Scientist: The target is a DUF2203 domain-containing protein from Vampirovibrio.

Target sequence: MTAYEFNKFFALEEAVEELPWVVGQLKQAHAEMRELRDAAILSKRLVLARQNSGRKTTDAEVVALQERFEAFEEAVAAWVDKFGQQGIILRDVDAGLIDFPYRAESTGEVYLLCWRLNEDGIFYFHGVNEGFAGRHPITLLPD

Starting nanobody, numbered sequentially along the chain: DVQLVESGGGLVQPGGSLRLSCAASESFLALYAMAWYRQGPGEQRELVAVIDLAGNTNYADSVKGRFTISRDNAKNMVYLLMSNLRPEDTAVYYCNRLDFGPWGQGTQVTVSS

Predicted structure:
Amino acid sequence: MTAYEFNKFFALEEAVEELPWVVGQLKQAHAEMRELRDAAILSKRLVLARQNSGRKTTDAEVVALQERFEAFEEAVAAWVDKFGQQGIILRDVDAGLIDFPYRAESTGEVYLLCWRLNEDGIFYFHGVNEGFAGRHPITLLPD
Amino acid sequence: DVQLVESGGGLVQPGGSLRLSCAASESFLALYAMAWYRQGPGEQRELVAVIDLAGNTNYADSVKGRFTISRDNAKNMVYLLMSNLRPEDTAVYYCNRLDFGPWGQGTQVTVSS
């Protein structure tokens, strides 16, 4: 158990109370991401296609690609920061995957309450070193 | 469709170092937490290291202090710097989106005296 610094630990009920806010934020992020991601992917493909053909990449093409990618990175950073200010970990924007840090009072061990967009509540958790497929039923959460 | 291509594996002596690379095509890694996994002979795949969207990292106890995960979102690359390698680190190494989505072919790391 190393390296992860958590700003806040949630009780299970506390995390559940945050879900309406989380859902609202993720829906906004998805709408914004769709436009920004599509534009950035197209710009990157056009620049790579020109480079592969032996043609010079123009200054305008480089600037356009940089601006699109920069806008995308800024949006992601803002989403991460907004969740982080509430102590919430944004794991995956596309999947809407969220973790809430939890500390078991009995042992002091840290777990992650795991939620994915469209799940009706927090029904899973995992250890800090486990991934999504390794989630455990919340009924096994150490107190 | 996301394609993950691992590279940088090889044969190394105990105490040696390797740097693994993971290239993600047609994707923006900035949207995902990314991880390295490994699978030894006859074993289940195990999580080795995670890097989240904010750049925070976490490691399995067995590699802590020896391995470093990093990412370069502009290049769509994730890296695993492995130092002070031991025979028990011998495995096929994979990168993945926190056990979510398709797996690449992996890259073989063999630590042998």
């Amino acid at each position: 158990m190393t390296a992860y610094e958590f700003n806040k630990f949630f009780a299970l009920e506390e995390a559940v109370e945050e879900l309406p806010w989380v859902v609202g934020q993720l829906k906004q992020a998805h709408a914004e991401m769709r436009e920004l991601r599509d534009a950035a992917i197209l710009s990157k493909r056009l620049v790579l296609a020109r480079q592969n053909s032996g043609r010079k990449t123009t200054d305008a093409e480089v600037v356009a690609l940089q601006e699109r990618f920069e806008a995308f990175e800024e949006a992601v950073a803002a989403w991460v920061d907004k969740f982080g200010q509430q102590g919430i970990i944004l794991r995956d924007v596309d999947a809407g995957l969220i973790d809430f840090p939890y500390r078991a009072e009995s042992t002091g061990e840290v777990y992650l309450l795991c939620w994915r967009l469209n799940e009706d509540g927090i029904f899973y958790f995992h250890g800090v070193n486990e991934g999504f497929a390794g989630r455990h039923p919340i009924t096994l959460l150490p107190d | 469709d996301v394609q993950l291509v691992e590279s940088g594996g090889g044969l190394v002596q105990p105490g040696g170092s390797l740097r693994l690379s993971c290239a993600a095509s047609e994707s923006f890694l900035a949207l995902y937490a990314m991880a390295w996994y490994r699978q030894g002979p006859g074993e289940q795949r195990e999580l080795v290291a995670v890097i989240d969207l904010a750049g925070n990292t976490n490691y399995a106890d067995s590699v802590k202090g020896r391995f470093t995960i990093s990412r370069d979102n502009a290049k769509n690359m994730v890296y695993l710097l492995m130092s002070n390698l031991r025979p028990e680190d011998t495995a096929v190494y994979y990168c993945n989106r926190l056990d979510f989505g398709p797996w690449g072919q992996g890259t073989q790391v063999t630590v042998s005296s």

Colleague: Every structure here, and every conclusion about binding, comes from computation rather than measurement.

Scientist: What do F28M and Y59R together do to complex formation?

Colleague: They are predicted to leave it about unchanged. In CDR1, Met28 keeps Phe28's contacts with the target's Arg37, Phe69 and Phe72 but gives up Ala40 and Ile41, suggesting that a ring is optional. In CDR2, Tyr59 only grazes the target, and Arg59 makes no lasting contact. The starting design remains the baseline.

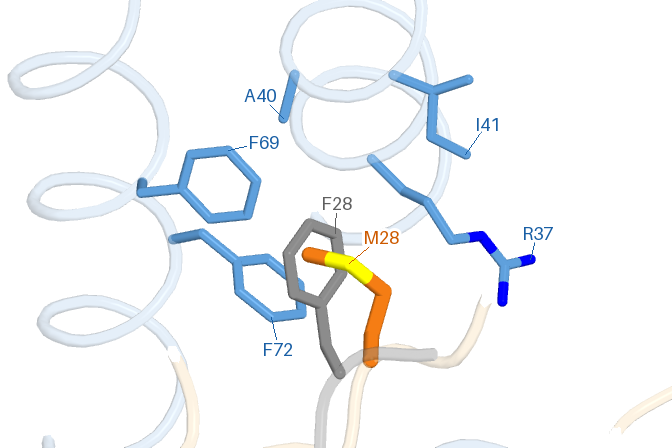
F28M beside target Arg37, Phe69 and Phe72, with the old side chain gray, the new one orange and the target blue. The close-ups each come from a single predicted structure, whose polar contacts are dashed; the description keeps to bonds found in a majority of the models.

Scientist: Would the binder bind better or worse after D52N?

Colleague: Neither, the predictions are similar. In CDR2, Asp52 only brushes the target's Tyr4 and Arg91, while Asn52 hydrogen-bonds to Arg91. Losing the negative charge near that arginine may offset the new bond. Asp52 stays.

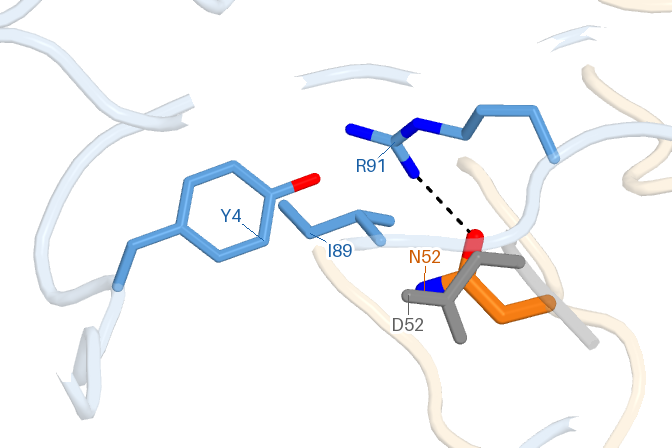
D52N with target Tyr4, Ile89 and Arg91.

Scientist: Do L29F and F100Y hurt or help?

Colleague: Neither, by the predictions. Position 29 in CDR1 has no steady contact with either side chain. In CDR3, Tyr100 still rests on the target's Ala95 and Phe132 but loses Arg116, and binder Tyr32 lets go of target Asp94. Neither swap is kept.

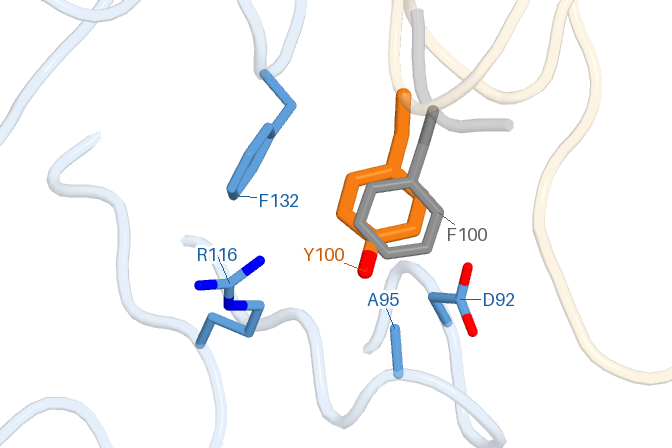
F100Y with target Ala95, Arg116 and Phe132.

Scientist: How does complex formation fare with L53W and Y59I?

Colleague: It is predicted to be strongly disfavored, and no reliable pose emerges. Leu53 in CDR2 nestles against the target's Val80, Leu90 and Arg91, where tryptophan may be too bulky. That seems likelier than trouble at peripheral position 59, but this step cannot separate them. Both are dropped.

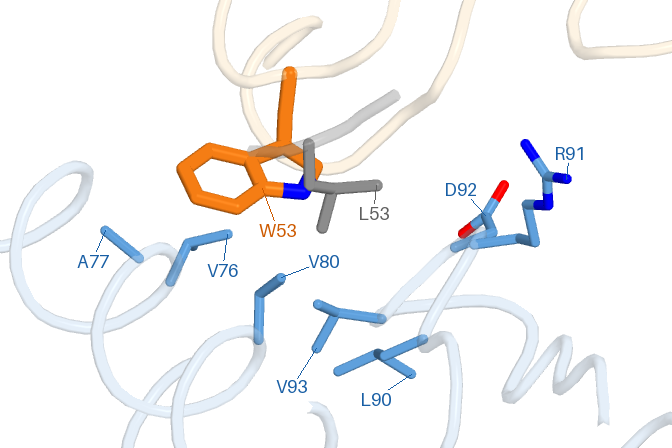
L53W with target Val80, Leu90 and Arg91.

Scientist: Is binding better or worse after L98I?

Colleague: Better, in the model. Leu98 in CDR3 lies against the target's Arg91 and makes a backbone hydrogen bond with Phe132. Ile98 trades these for packing on target Leu97 and Phe132, and binder Asp99 also reaches Phe132. Branching nearer the backbone may seat the loop better on this hydrophobic patch. L98I enters the baseline.

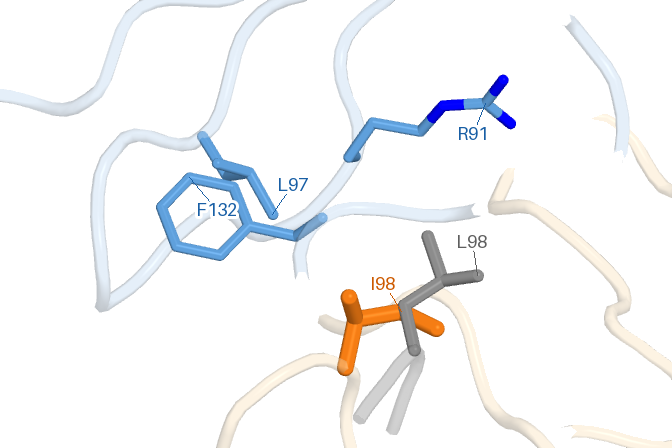
L98I with target Arg91, Leu97 and Phe132.

Scientist: Does R97K hurt or help?

Colleague: It is predicted to hurt. Like Arg97, Lys97 in CDR3 forms a salt bridge with the target's Asp92. However, binder Asp99 now sits close to that same negative charge, and Ile98 leaves target Leu97. Arginine's broad, flat tip may organize this region better, so it stays.

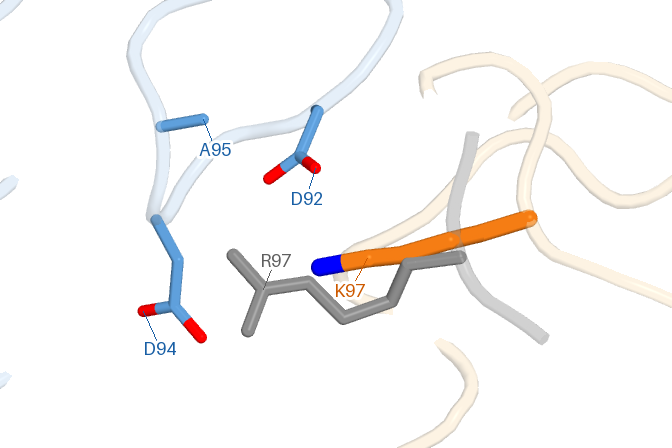
R97K with target Asp92, Asp94 and Ala95.

Scientist: What does Y59T do to complex formation?

Colleague: It should leave it much the same. Tyr59 skims the target's Asn129 and Thr59 skims Met1, so little seems to depend on this side chain. Binder Ile98 also loses target Leu97, without apparent cost. The baseline stands.

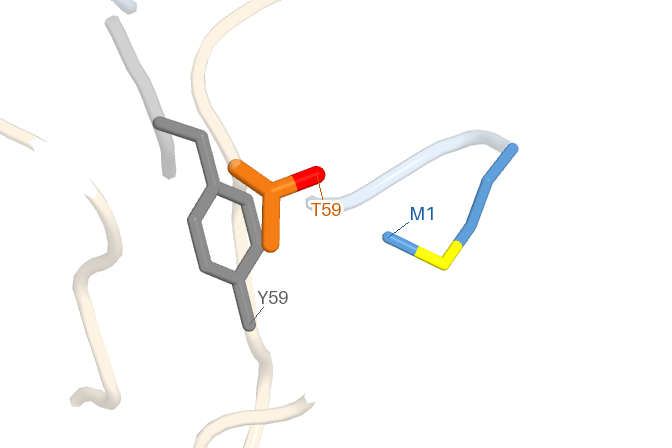
Y59T with target Met1.

Scientist: Better or worse with L31Y and R97H?

Colleague: Far worse, the predictions say, with no trustworthy pose. Leu31 in CDR1 fits among the target's Met33, Phe72 and Val93, and its backbone bonds to Val93. Tyrosine may crowd that site, while the shorter, mostly neutral histidine is unlikely to replace Arg97's bridge to target Asp92. Either could be responsible, and neither is kept.

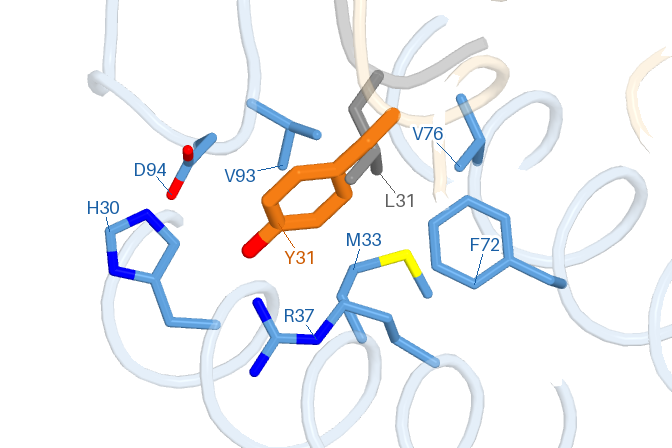
L31Y with target Met33, Phe72 and Val93.

Scientist: Do A30L and L53F help or hurt?

Colleague: They are predicted to hurt badly, leaving no convincing pose. Ala30 in CDR1 lightly touches the target's Phe72 and Val76, perhaps with little room to grow. Phe53 again brings a ring to the site by target Val80 and Leu90. Crowding is plausible at either position, and both swaps are discarded.

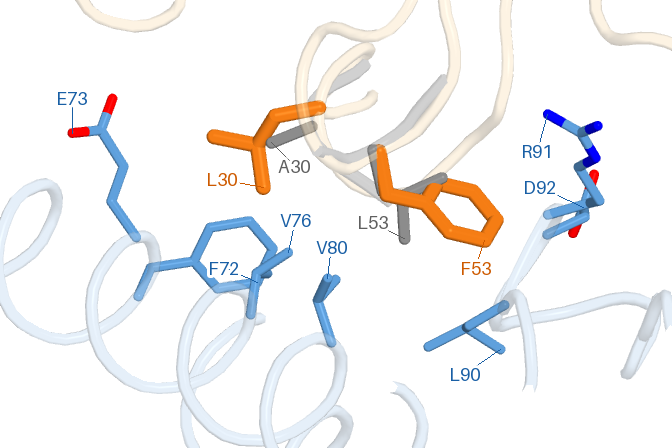
A30L and L53F laid onto the earlier design's pose, with target Phe72, Val76, Val80 and Leu90.

Scientist: How does R97Q affect complex formation?

Colleague: It is predicted to be strongly disfavored. Neutral Gln97 hardly reaches the target's Asp92, so the salt bridge disappears, and binder Ile98 and Asp99 lose packing too. Since lysine costs less, positive charge appears to matter most, with arginine's shape adding to it. Arg97 stays.

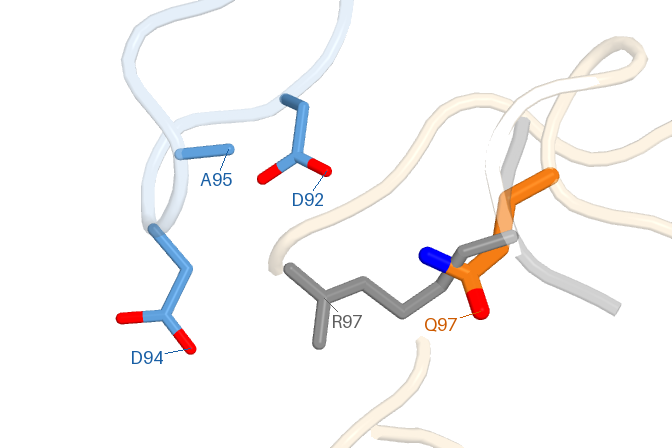
R97Q with target Asp92, Asp94 and Ala95.

Scientist: Would binding be better or worse after F28P?

Colleague: Better, as modelled. Pro28 keeps the target's Arg37, Ala40 and Phe72, though it loses Phe69. Meanwhile, binder Ser27 gains a hydrogen bond to Arg37, and Ala30 settles onto Phe72. Methionine brings no evident gain in its paired step, so proline's stiffening of CDR1 may be what counts. F28P joins the baseline.

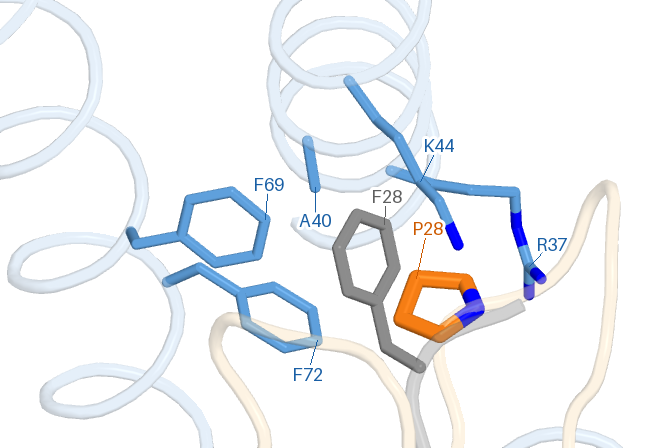
F28P with target Arg37, Ala40, Phe69 and Phe72.

Scientist: Do L53I and F100L hurt or help?

Colleague: They help, according to the predictions. Ile53 retains leucine's partners, the target's Val80, Leu90 and Arg91. Leu100 lies against target Asp92, whereas Phe100 touches Ala95, Leu97 and Arg116. These contacts don't explain the gain, and neither swap can take sole credit. Both go into the baseline.

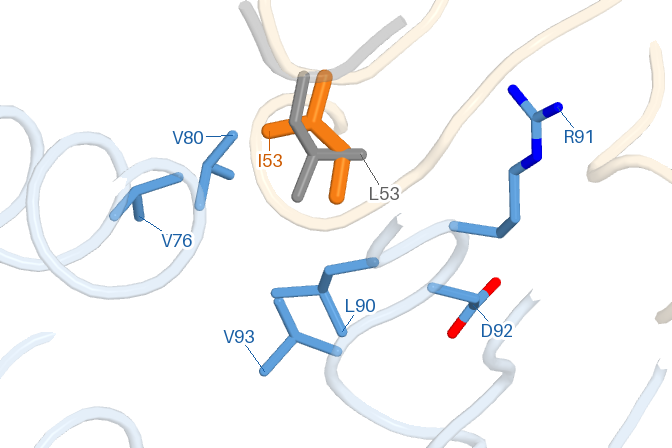
L53I with target Val80, Leu90 and Arg91.

Scientist: What happens to complex formation with D99L and L100G?

Colleague: It is predicted to be disfavored. Leu99 packs on the target's Ala95 and Arg116 but cannot reproduce Asp99's hydrogen bond to the Ala133 backbone. Gly100 has no side chain to rest on target Asp92. The pose shifts, and although new backbone bonds form, binder Ser27 and Tyr32 lose their hydrogen bonds. CDR3 may therefore help position CDR1. The pair is rejected.

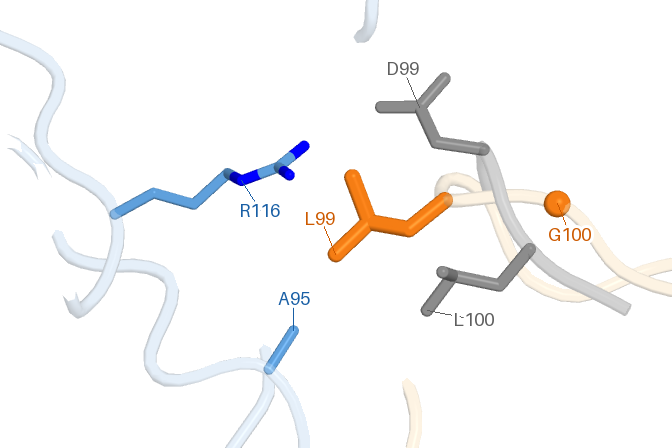
D99L and L100G with target Ala95 and Arg116, the old binder laid onto the new pose.

Scientist: Better or worse after Y32L?

Colleague: Much worse, in the model. Tyr32 in CDR1 lies across the target's Asp92 and Asp94 and hydrogen-bonds to Asp94. Leu32 keeps only Asp92, and a purely hydrophobic side chain probably suits this acidic patch poorly. Yet the Asp94 contacts also vanish with L29F and F100Y at little cost, so the ring itself may matter. Tyr32 stays.

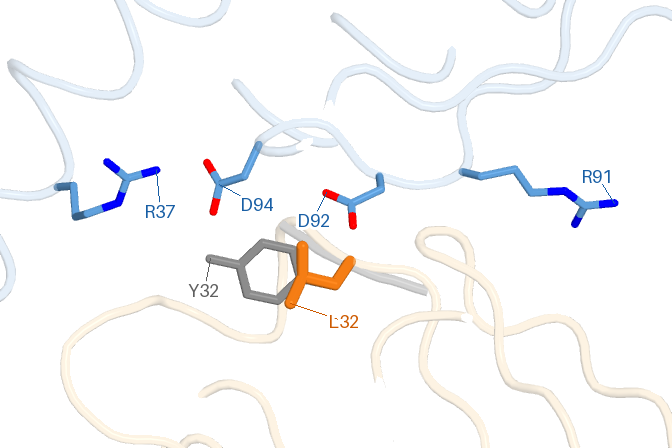
Y32L with target Asp92 and Asp94.

Scientist: Does I53P hurt or help?

Colleague: It is predicted to hurt greatly. Pro53 keeps the target's Val80 but loses Leu90 and Arg91, and binder Ala74 leaves target Phe69. Proline probably underfills the site and may distort CDR2. Ile53 stays.

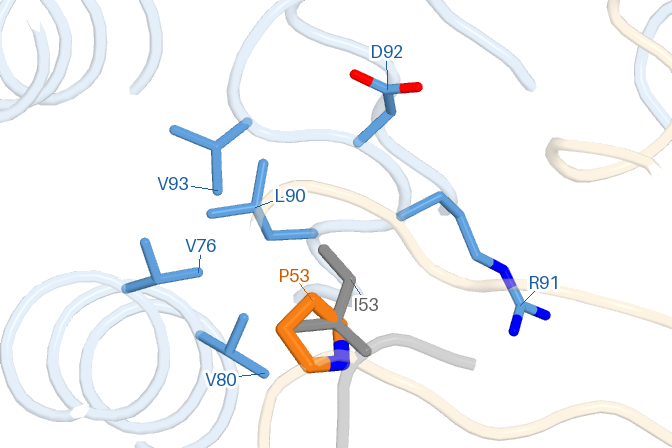
I53P with target Val80, Leu90 and Arg91.

Scientist: Which design is best overall?

Colleague: The one carrying F28P, L53I, L98I and F100L. It has a confidently modelled interface and is predicted to bind far better than the start.

Its sequence is: DVQLVESGGGLVQPGGSLRLSCAASESPLALYAMAWYRQGPGEQRELVAVIDIAGNTNYADSVKGRFTISRDNAKNMVYLLMSNLRPEDTAVYYCNRIDLGPWGQGTQVTVSS

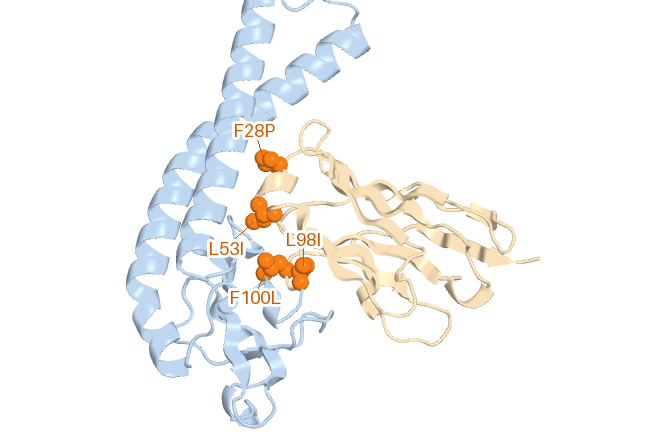
The final complex, with the target pale blue, the binder pale orange and the changed side chains as orange spheres.

Scientist: So what does this target want from a binder?

Colleague: The predictions favor Arg97 and Tyr32 at the target's acidic Asp92 and Asp94, and a medium, branched hydrophobic residue at binder position 53 against target Val80, Leu90 and Arg91. In CDR1, they favor Pro28 by target Arg37 and Phe72, with small Ala30 and aliphatic Leu31 alongside. In CDR3, they favor Ile98 and, on evidence from paired swaps, Asp99 and Leu100. Binder Glu26's salt bridge to target Arg45 and Ala33's backbone bond to Arg91 are present at start and finish, though untested, while positions 29 and 59 look tolerant.

They argue against replacing Arg97, especially with a neutral residue, and against leucine at 32 or proline at 53. Less certainly, because those swaps come in pairs, they discourage rings at 53 and extra bulk at 30 or 31.